# Side-chain changes in a nanobody against a Herbidospora NTF2 family protein

The starting design is a nanobody (VHH) modelled against a nuclear transport factor 2 (NTF2) family protein from Herbidospora. It sits with its CDR3 loop laid across strands, loops and a helix of the target, with CDR1 and CDR2 alongside.

Target sequence: MDFIELTERAWKANREGDASFYDAYLTDDPVAISPWGVETDRAAILRTFAENENPYTRTDQSEHRVVRLSDTSVVHTARVEIDSERGTMVVHATTTMVLDSSGAWRAAVFQITPVA

Starting nanobody: EVQLVESGGGLVQPGGSLTLSCAASGFSVSPYLMAWYRQAPGKKRELVAGISVSGSPVYMDSVKGRFTISRDNAKNSVYLQMNSLRAEDTAVYYCAAALNFFALTPEEFDYWGQGTLVTVSS

The predicted pose of the binder on its target:
Amino acid sequence: MDFIELTERAWKANREGDASFYDAYLTDDPVAISPWGVETDRAAILRTFAENENPYTRTDQSEHRVVRLSDTSVVHTARVEIDSERGTMVVHATTTMVLDSSGAWRAAVFQITPVA
Amino acid sequence: EVQLVESGGGLVQPGGSLTLSCAASGFSVSPYLMAWYRQAPGKKRELVAGISVSGSPVYMDSVKGRFTISRDNAKNSVYLQMNSLRAEDTAVYYCAAALNFFALTPEEFDYWGQGTLVTVSS
Repeated sequence: MDFIELTERAWKANREGDASFYDAYLTDDPVAISPWGVETDRAAILRTFAENENPYTRTDQSEHRVVRLSDTSVVHTARVEIDSERGTMVVHATTTMVLDSSGAWRAAVFQITPVA
Repeated sequence: EVQLVESGGGLVQPGGSLTLSCAASGFSVSPYLMAWYRQAPGKKRELVAGISVSGSPVYMDSVKGRFTISRDNAKNSVYLQMNSLRAEDTAVYYCAAALNFFALTPEEFDYWGQGTLVTVSS
């Protein structure tokens, strides 16, 4: 699996508001983490990624790392430059992905940390 | 019409308590990250507290242990319990809502209230 390409597809789906992609990509019990703390409501996480009222227009990843924890679990990290109509931000993004029984890699935990 | 309306502000002595309320109309708060910001004269608007859809709270360091944010989705409302108030807590307090859990700046918030003044003075 090319995990960098998978996260590129996820950011593209985010920019395009592709809720079907995220409904398949998120696990059944996902966790989102930001400076606001922890969000565990799946519908709220899906809205953040795919139904945001201020959609992202550019999401440029760099500084990729792939940490393989096991045959069925991977952590990807990257620096992400994000544009929208309301401004620009830069974050370090971490995605913990797990391999499900169908052979699909799914996002279980997503976390951002702002870069000043 | 979409509105957030704050209430409960007023004049209070140092060490006192106030409860701020934020009532939403024209939309449901339940899918929103909710936050309280404050702005003192001559200062930038700063985050005080936030609460996720699932009810997880966050606080700025200077209010931890003194303030408590809560939400009541059935009443379409968010609250800020403020205890052990200090002169530096004097500000206009604003309620805000964001659909995006990654809203890192005030500009990312979708809706804002008009504010309620809290004055902490002898």

All structures and outcomes here come from computed predictions, not from measurements of binding. Residues are numbered sequentially along each chain, without an antibody numbering scheme.

The target's W36 projects from a loop into a cluster of nanobody side chains: L33, A35, Y37, L47, V58, F101 and F109. In CDR3, F101 and F102 lie between the target's strands and the helix carrying T48. In CDR2, V53 and S54 hydrogen-bond to the target's E39, while near the end of CDR3, E108 and D110 engage the target's R86.

Each mutant is compared with the reference, meaning the best design up to that point. The starting design is the first reference.

## F to R at position 101

Changing F to R at position 101, in CDR3, is predicted to be severely damaging. The phenylalanine lies against the target's A32 to S34, W36 to E39, and T48, and makes backbone hydrogen bonds with S34 and T48. With arginine, the complex cannot be modelled reliably. A likely reason is that a flexible, charged side chain is costly to bury where a flat, nonpolar ring fits.

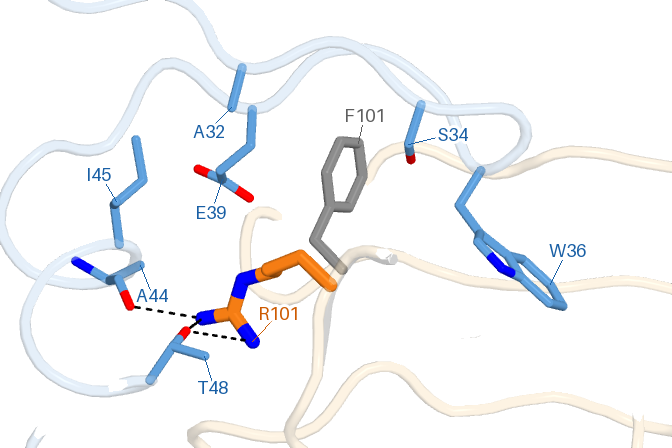
F to R at position 101, with the old side chain in gray, the new one in orange and target residues, including S34, W36 and T48, in blue. Only one of the repeated predictions is pictured each time, with dashes for its possible hydrogen bonds; only those that persist from model to model count as bonds in the text.

## F to L at position 102

Next door, F to L at position 102 is also predicted to be highly damaging. F102 spans the target's helix residues T48 and F49 and its strand residues S34, F110 and I112. The mutant has no dependable placement on the target. Since leucine is hydrophobic too, the site probably needs the reach or flat face of an aromatic ring.

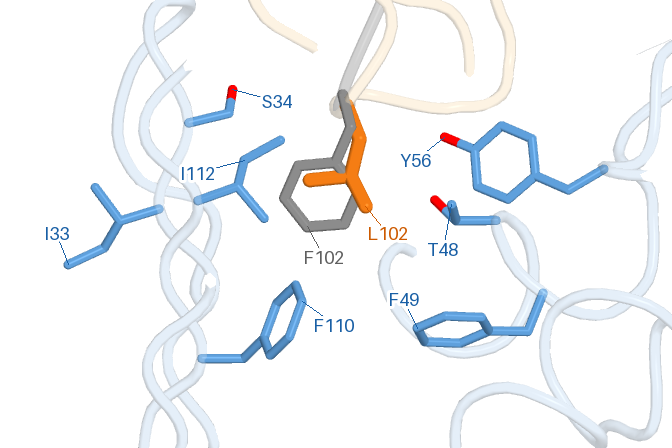
F to L at position 102, among the target's T48, F49, F110 and I112.

## P to R at position 31

In CDR1, P to R at position 31 is predicted to be advantageous. Proline rests against R47 on the target's helix, and arginine keeps that contact while bringing like charges together, so these contacts alone do not explain the gain. The target's nearby E51 may offer a compensating negative charge. The mutant becomes the reference, and R31 is carried forward.

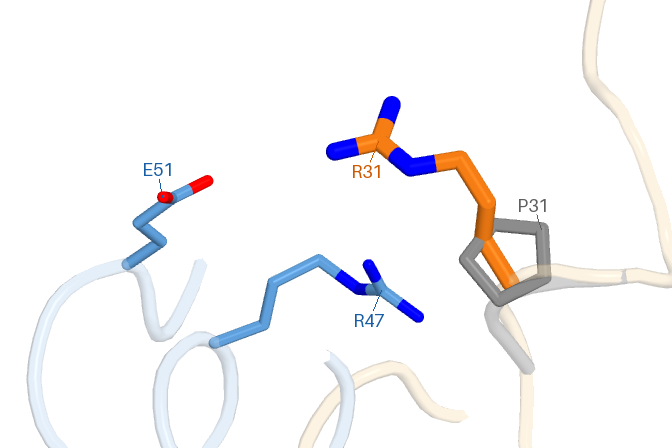
P to R at position 31, beside the target's R47 and E51.

## V to H at position 53

V to H at position 53, in CDR2, is predicted to be tolerated, with no clear gain. Histidine meets the target's D41 and A44 as valine does, and a side-chain hydrogen bond to E39 replaces the backbone one. Elsewhere in the nanobody, S54 loses its bonds to E39 and A35 leaves the target's W36, while E107 reaches the target's R86. These shifts may roughly cancel. The reference keeps V53.

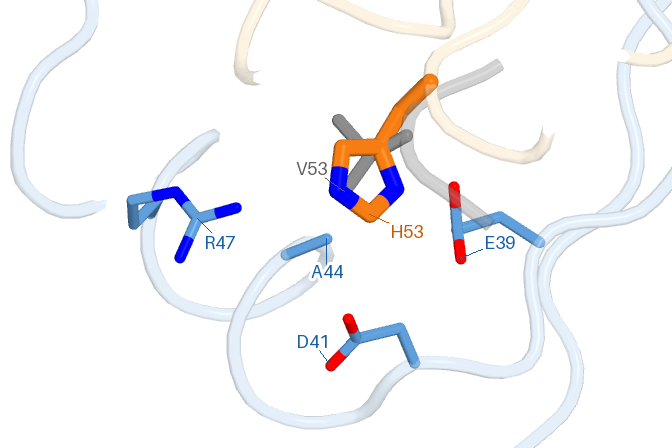
V to H at position 53, with the target's E39, D41 and A44.

## F to K at position 101

The mutant with F to K at position 101 is predicted to be severely damaging to the interface. The ring that lies between the target's strands and T48 is gone, and no trustworthy arrangement of the complex emerges. Lysine is slimmer than arginine yet also fares very poorly, consistent with a site that disfavors charged, flexible replacements.

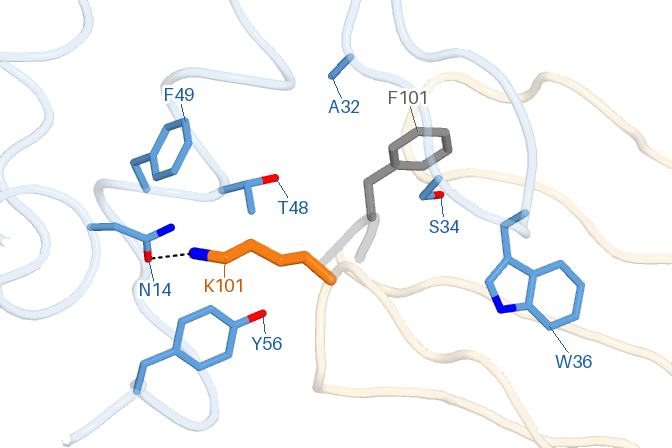
F to K at position 101, near the target's S34, W36, T48 and F49.

## G to R at position 50

At the start of CDR2, G to R at position 50 is predicted to be very damaging. Glycine only grazes the target's W36, and the arginine model is too uncertain to read contacts from. Having no side chain may be what matters here: glycine leaves room for the tryptophan, which arginine would plausibly crowd out.

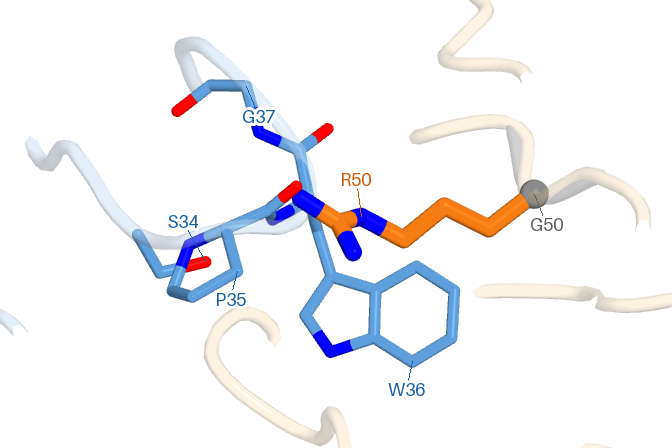
G to R at position 50, overlaid on the reference pose beside the target's S34, P35, W36 and G37.

## N to A at position 100

Changing N to A at position 100, in CDR3, is predicted to be strongly damaging. Asparagine touches the target's N52 and hydrogen-bonds to its Y56, both loop residues. Alanine's methyl group cannot make that bond, and the mutant finds no convincing position on the target. The amide may help anchor the loop just ahead of the nanobody's F101 and F102.

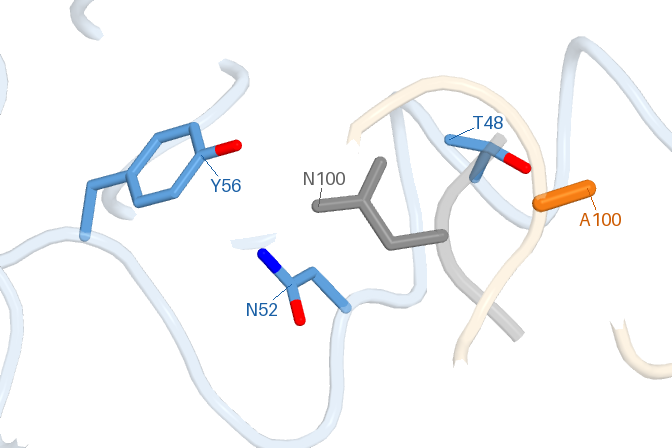
N to A at position 100, with the target's T48, N52 and Y56.

## E to D at position 107

Farther along CDR3, E to D at position 107 is predicted to be tolerated, leaving the design about level with the reference. Both side chains only brush the target's R86. Shortening a peripheral residue while keeping its charge apparently matters little. E107 stays.

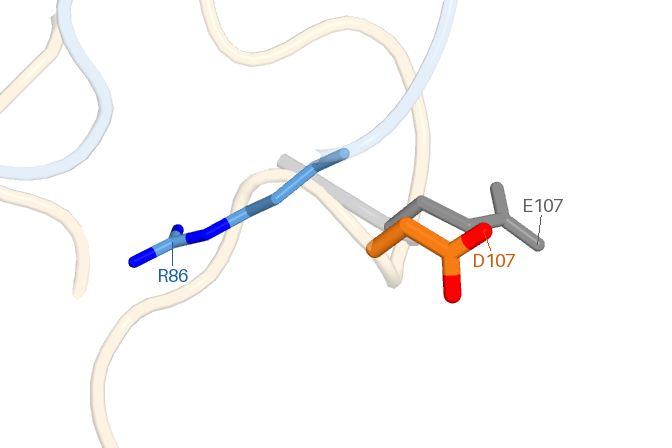
E to D at position 107, near the target's R86.

## Y to E at position 32

Y to E at position 32, in CDR1, is predicted to be damaging. The tyrosine hydrogen-bonds to the target's E53 in the starting design, though it makes only light contact in the current reference. Glutamate has no consistent partner and may be repelled by E53. The losses also spread: the nanobody's S56 gives up a hydrogen bond to the target's V38 backbone, and its N100 and F101 lose packing against the target's N52 and T48, respectively.

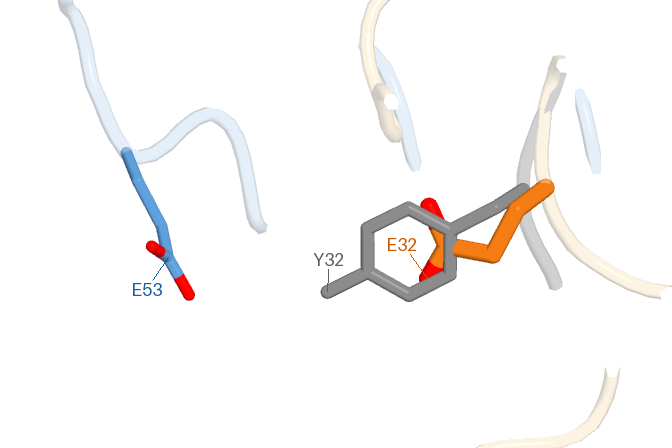
Y to E at position 32, beside the target's E53.

## S to D at position 52

In CDR2, S to D at position 52 is predicted to be damaging. Serine skims the target's V38 and E39, and aspartate makes similarly faint contact with W36 and V38. The neighboring V53 of the nanobody loses its backbone bond to E39 and its contacts with the target's D41 and A44. An added negative charge may push CDR2 away from this acidic stretch.

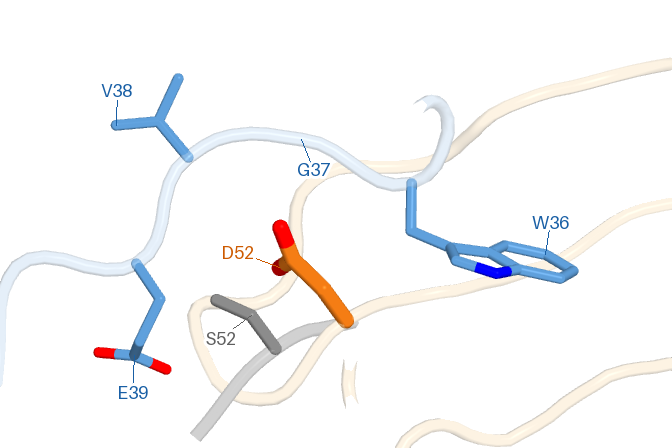
S to D at position 52, along the target's W36, G37, V38 and E39.

## L to M at position 104

The CDR3 change of L to M at position 104 is predicted to be tolerated and essentially neutral. Methionine covers the same target residues as leucine: P35, M89, I112 and P114. This nonpolar patch seems to accept either a branched or an unbranched side chain of about this size. The reference retains L104.

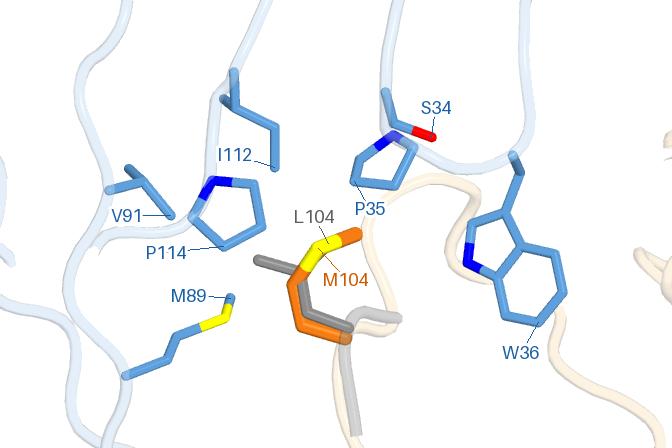
L to M at position 104, against the target's P35, M89, I112 and P114.

## F to Y at position 101

F to Y at position 101 is predicted to be damaging, though less so than arginine or lysine. Tyrosine keeps the backbone bond to the target's S34, still meets A32, E39 and T48, and reaches I45. However, it loses the packing along I33, S34 and W36 to V38, and the nanobody's V53 lets go of the target's E39, D41 and A44. The ring probably preserves part of the fit, while making room for the hydroxyl disturbs the rest.

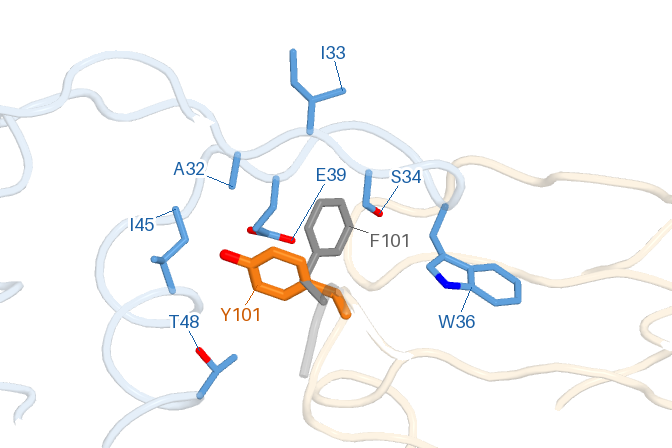
F to Y at position 101, among the target's A32, S34, E39, I45 and T48.

## S to H at position 52

Changing S to H at position 52 is predicted to be damaging. Histidine makes fuller contact with the target's E39 than serine does, and the nanobody's E107 gains contact with the target's R86. As with aspartate, though, the nanobody's V53 loses its hold on E39, D41 and A44. The local gain seems to cost more next door than it brings.

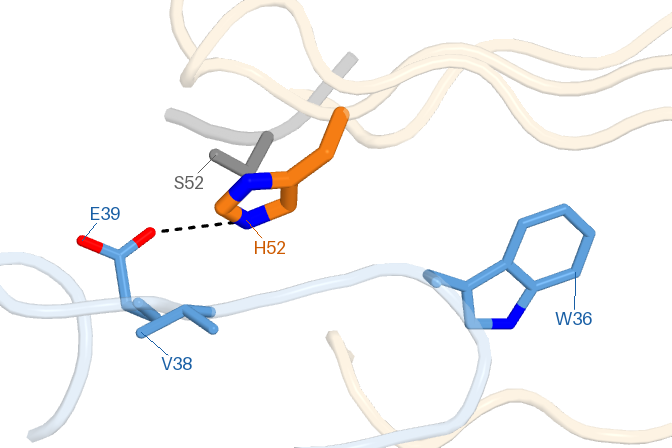
S to H at position 52, with the target's W36, V38 and E39.

## F to H at position 101

F to H at position 101 is predicted to be severely damaging. Histidine retains the backbone bond to the target's S34, touches E39, I45 and T48, and hydrogen-bonds to T48 through its side chain. Most of phenylalanine's packing along the strands and W36 disappears, and the nanobody's N100 and F102 lose contact with the target's N52 and F49, respectively. A smaller, polar ring appears unable to replace the buried nonpolar surface, even when it finds a bonding partner.

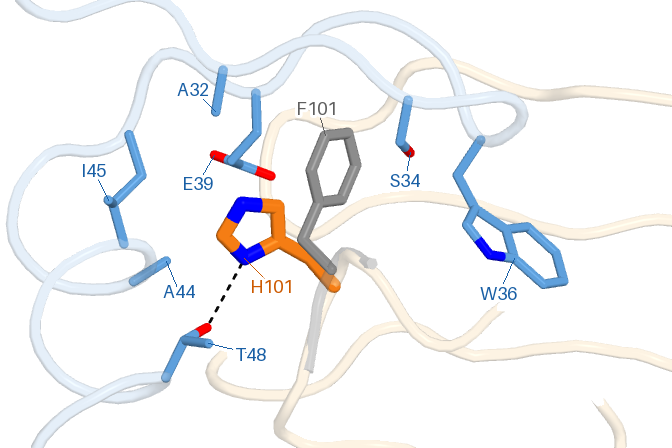
F to H at position 101, near the target's S34, E39, I45 and T48.

## A to G at position 103

In CDR3, A to G at position 103 is predicted to be highly damaging. The backbone hydrogen bond to the target's W36 survives, but the nanobody's A35 and L99 lose contact with the target's W36 and E51, respectively, and N100 loses its bond to the target's Y56. New bonds from CDR2 residues S52 and S54 to the target backbone at V38 and T40 do not compensate. Glycine's flexibility may loosen a loop that needs to hold its shape.

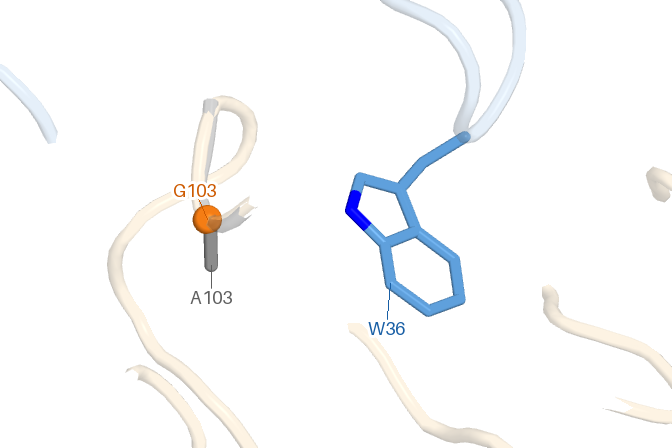
A to G at position 103, beside the target's W36.

## S to I at position 52

S to I at position 52 is predicted to be advantageous. Where serine hardly reaches the target, isoleucine lies along W36, G37, V38 and E39. The nanobody's S54 gains a bond to the target's T40 backbone, although S56 loses its bond to the target's V38 and F101 its packing there. Unlike aspartate and histidine, isoleucine leaves the contacts of the neighboring V53 intact, suggesting that a branched, nonpolar side chain fills the gap without dislodging CDR2. This mutant, carrying R31 and I52, becomes the reference.

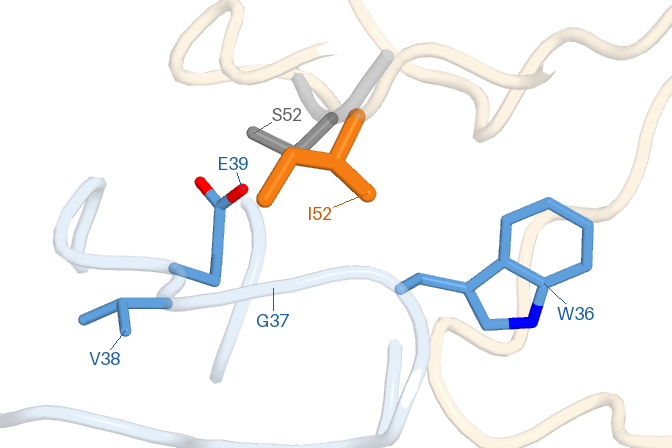
S to I at position 52, along the target's W36, G37, V38 and E39.

## A to V at position 103

Changing A to V at position 103 is predicted to be advantageous. Valine keeps the backbone bond to the target's W36 and adds side-chain packing against it, while the nanobody's L104 loses contact with the target's I112. The trend from glycine through alanine to valine suggests that modest nonpolar bulk helps, by covering more of the tryptophan and perhaps stiffening the loop. V103 joins the reference.

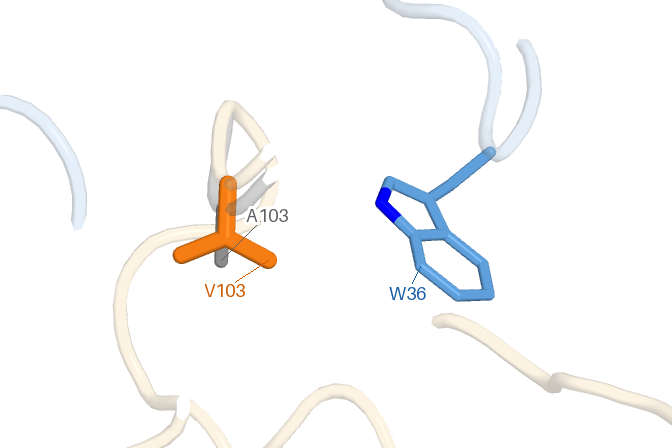
A to V at position 103, beside the target's W36.

## The design with R31, I52 and V103

The best design of the series combines P to R at position 31, S to I at position 52 and A to V at position 103.

Its sequence: EVQLVESGGGLVQPGGSLTLSCAASGFSVSRYLMAWYRQAPGKKRELVAGIIVSGSPVYMDSVKGRFTISRDNAKNSVYLQMNSLRAEDTAVYYCAAALNFFVLTPEEFDYWGQGTLVTVSS

Together these changes are predicted to be strongly advantageous over the start, and the interface is modelled with confidence. I52 and V103 both press against the target's W36. R31 forms a salt bridge with the target's E51 in this model, which may explain why it helps despite lying near the target's R47.

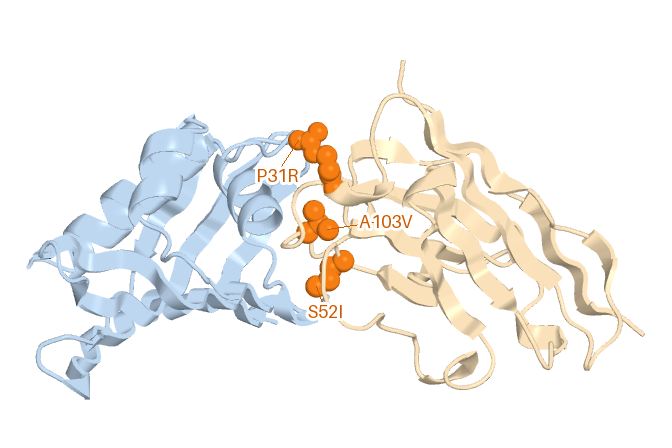
The whole final complex, with the target in pale blue, the nanobody in pale orange and the side chains that differ from the start as orange spheres.

## What this target wants from a binder

The predictions favor a CDR3 with phenylalanine at both 101 and 102, set between the target's strands and helix, and asparagine at 100 to bond with the target's Y56. They also favor a close, nonpolar enclosure for the target's W36, with isoleucine at binder position 52, valine at 103 and glycine leaving space at 50. In CDR1, arginine is preferred to proline at 31, and tyrosine to glutamate at 32.

There is some latitude at binder positions 53, 104 and 107, which accept histidine, methionine and aspartate, respectively, without clear benefit. The predictions disfavor charged or more polar side chains at 101, leucine at 102, alanine at 100, arginine at 50 and glycine at 103. They also weigh against acidic residues at 32 and 52, near the target's E53 and E39, and against histidine at 52, which like aspartate comes with the loss of V53's hold on the target.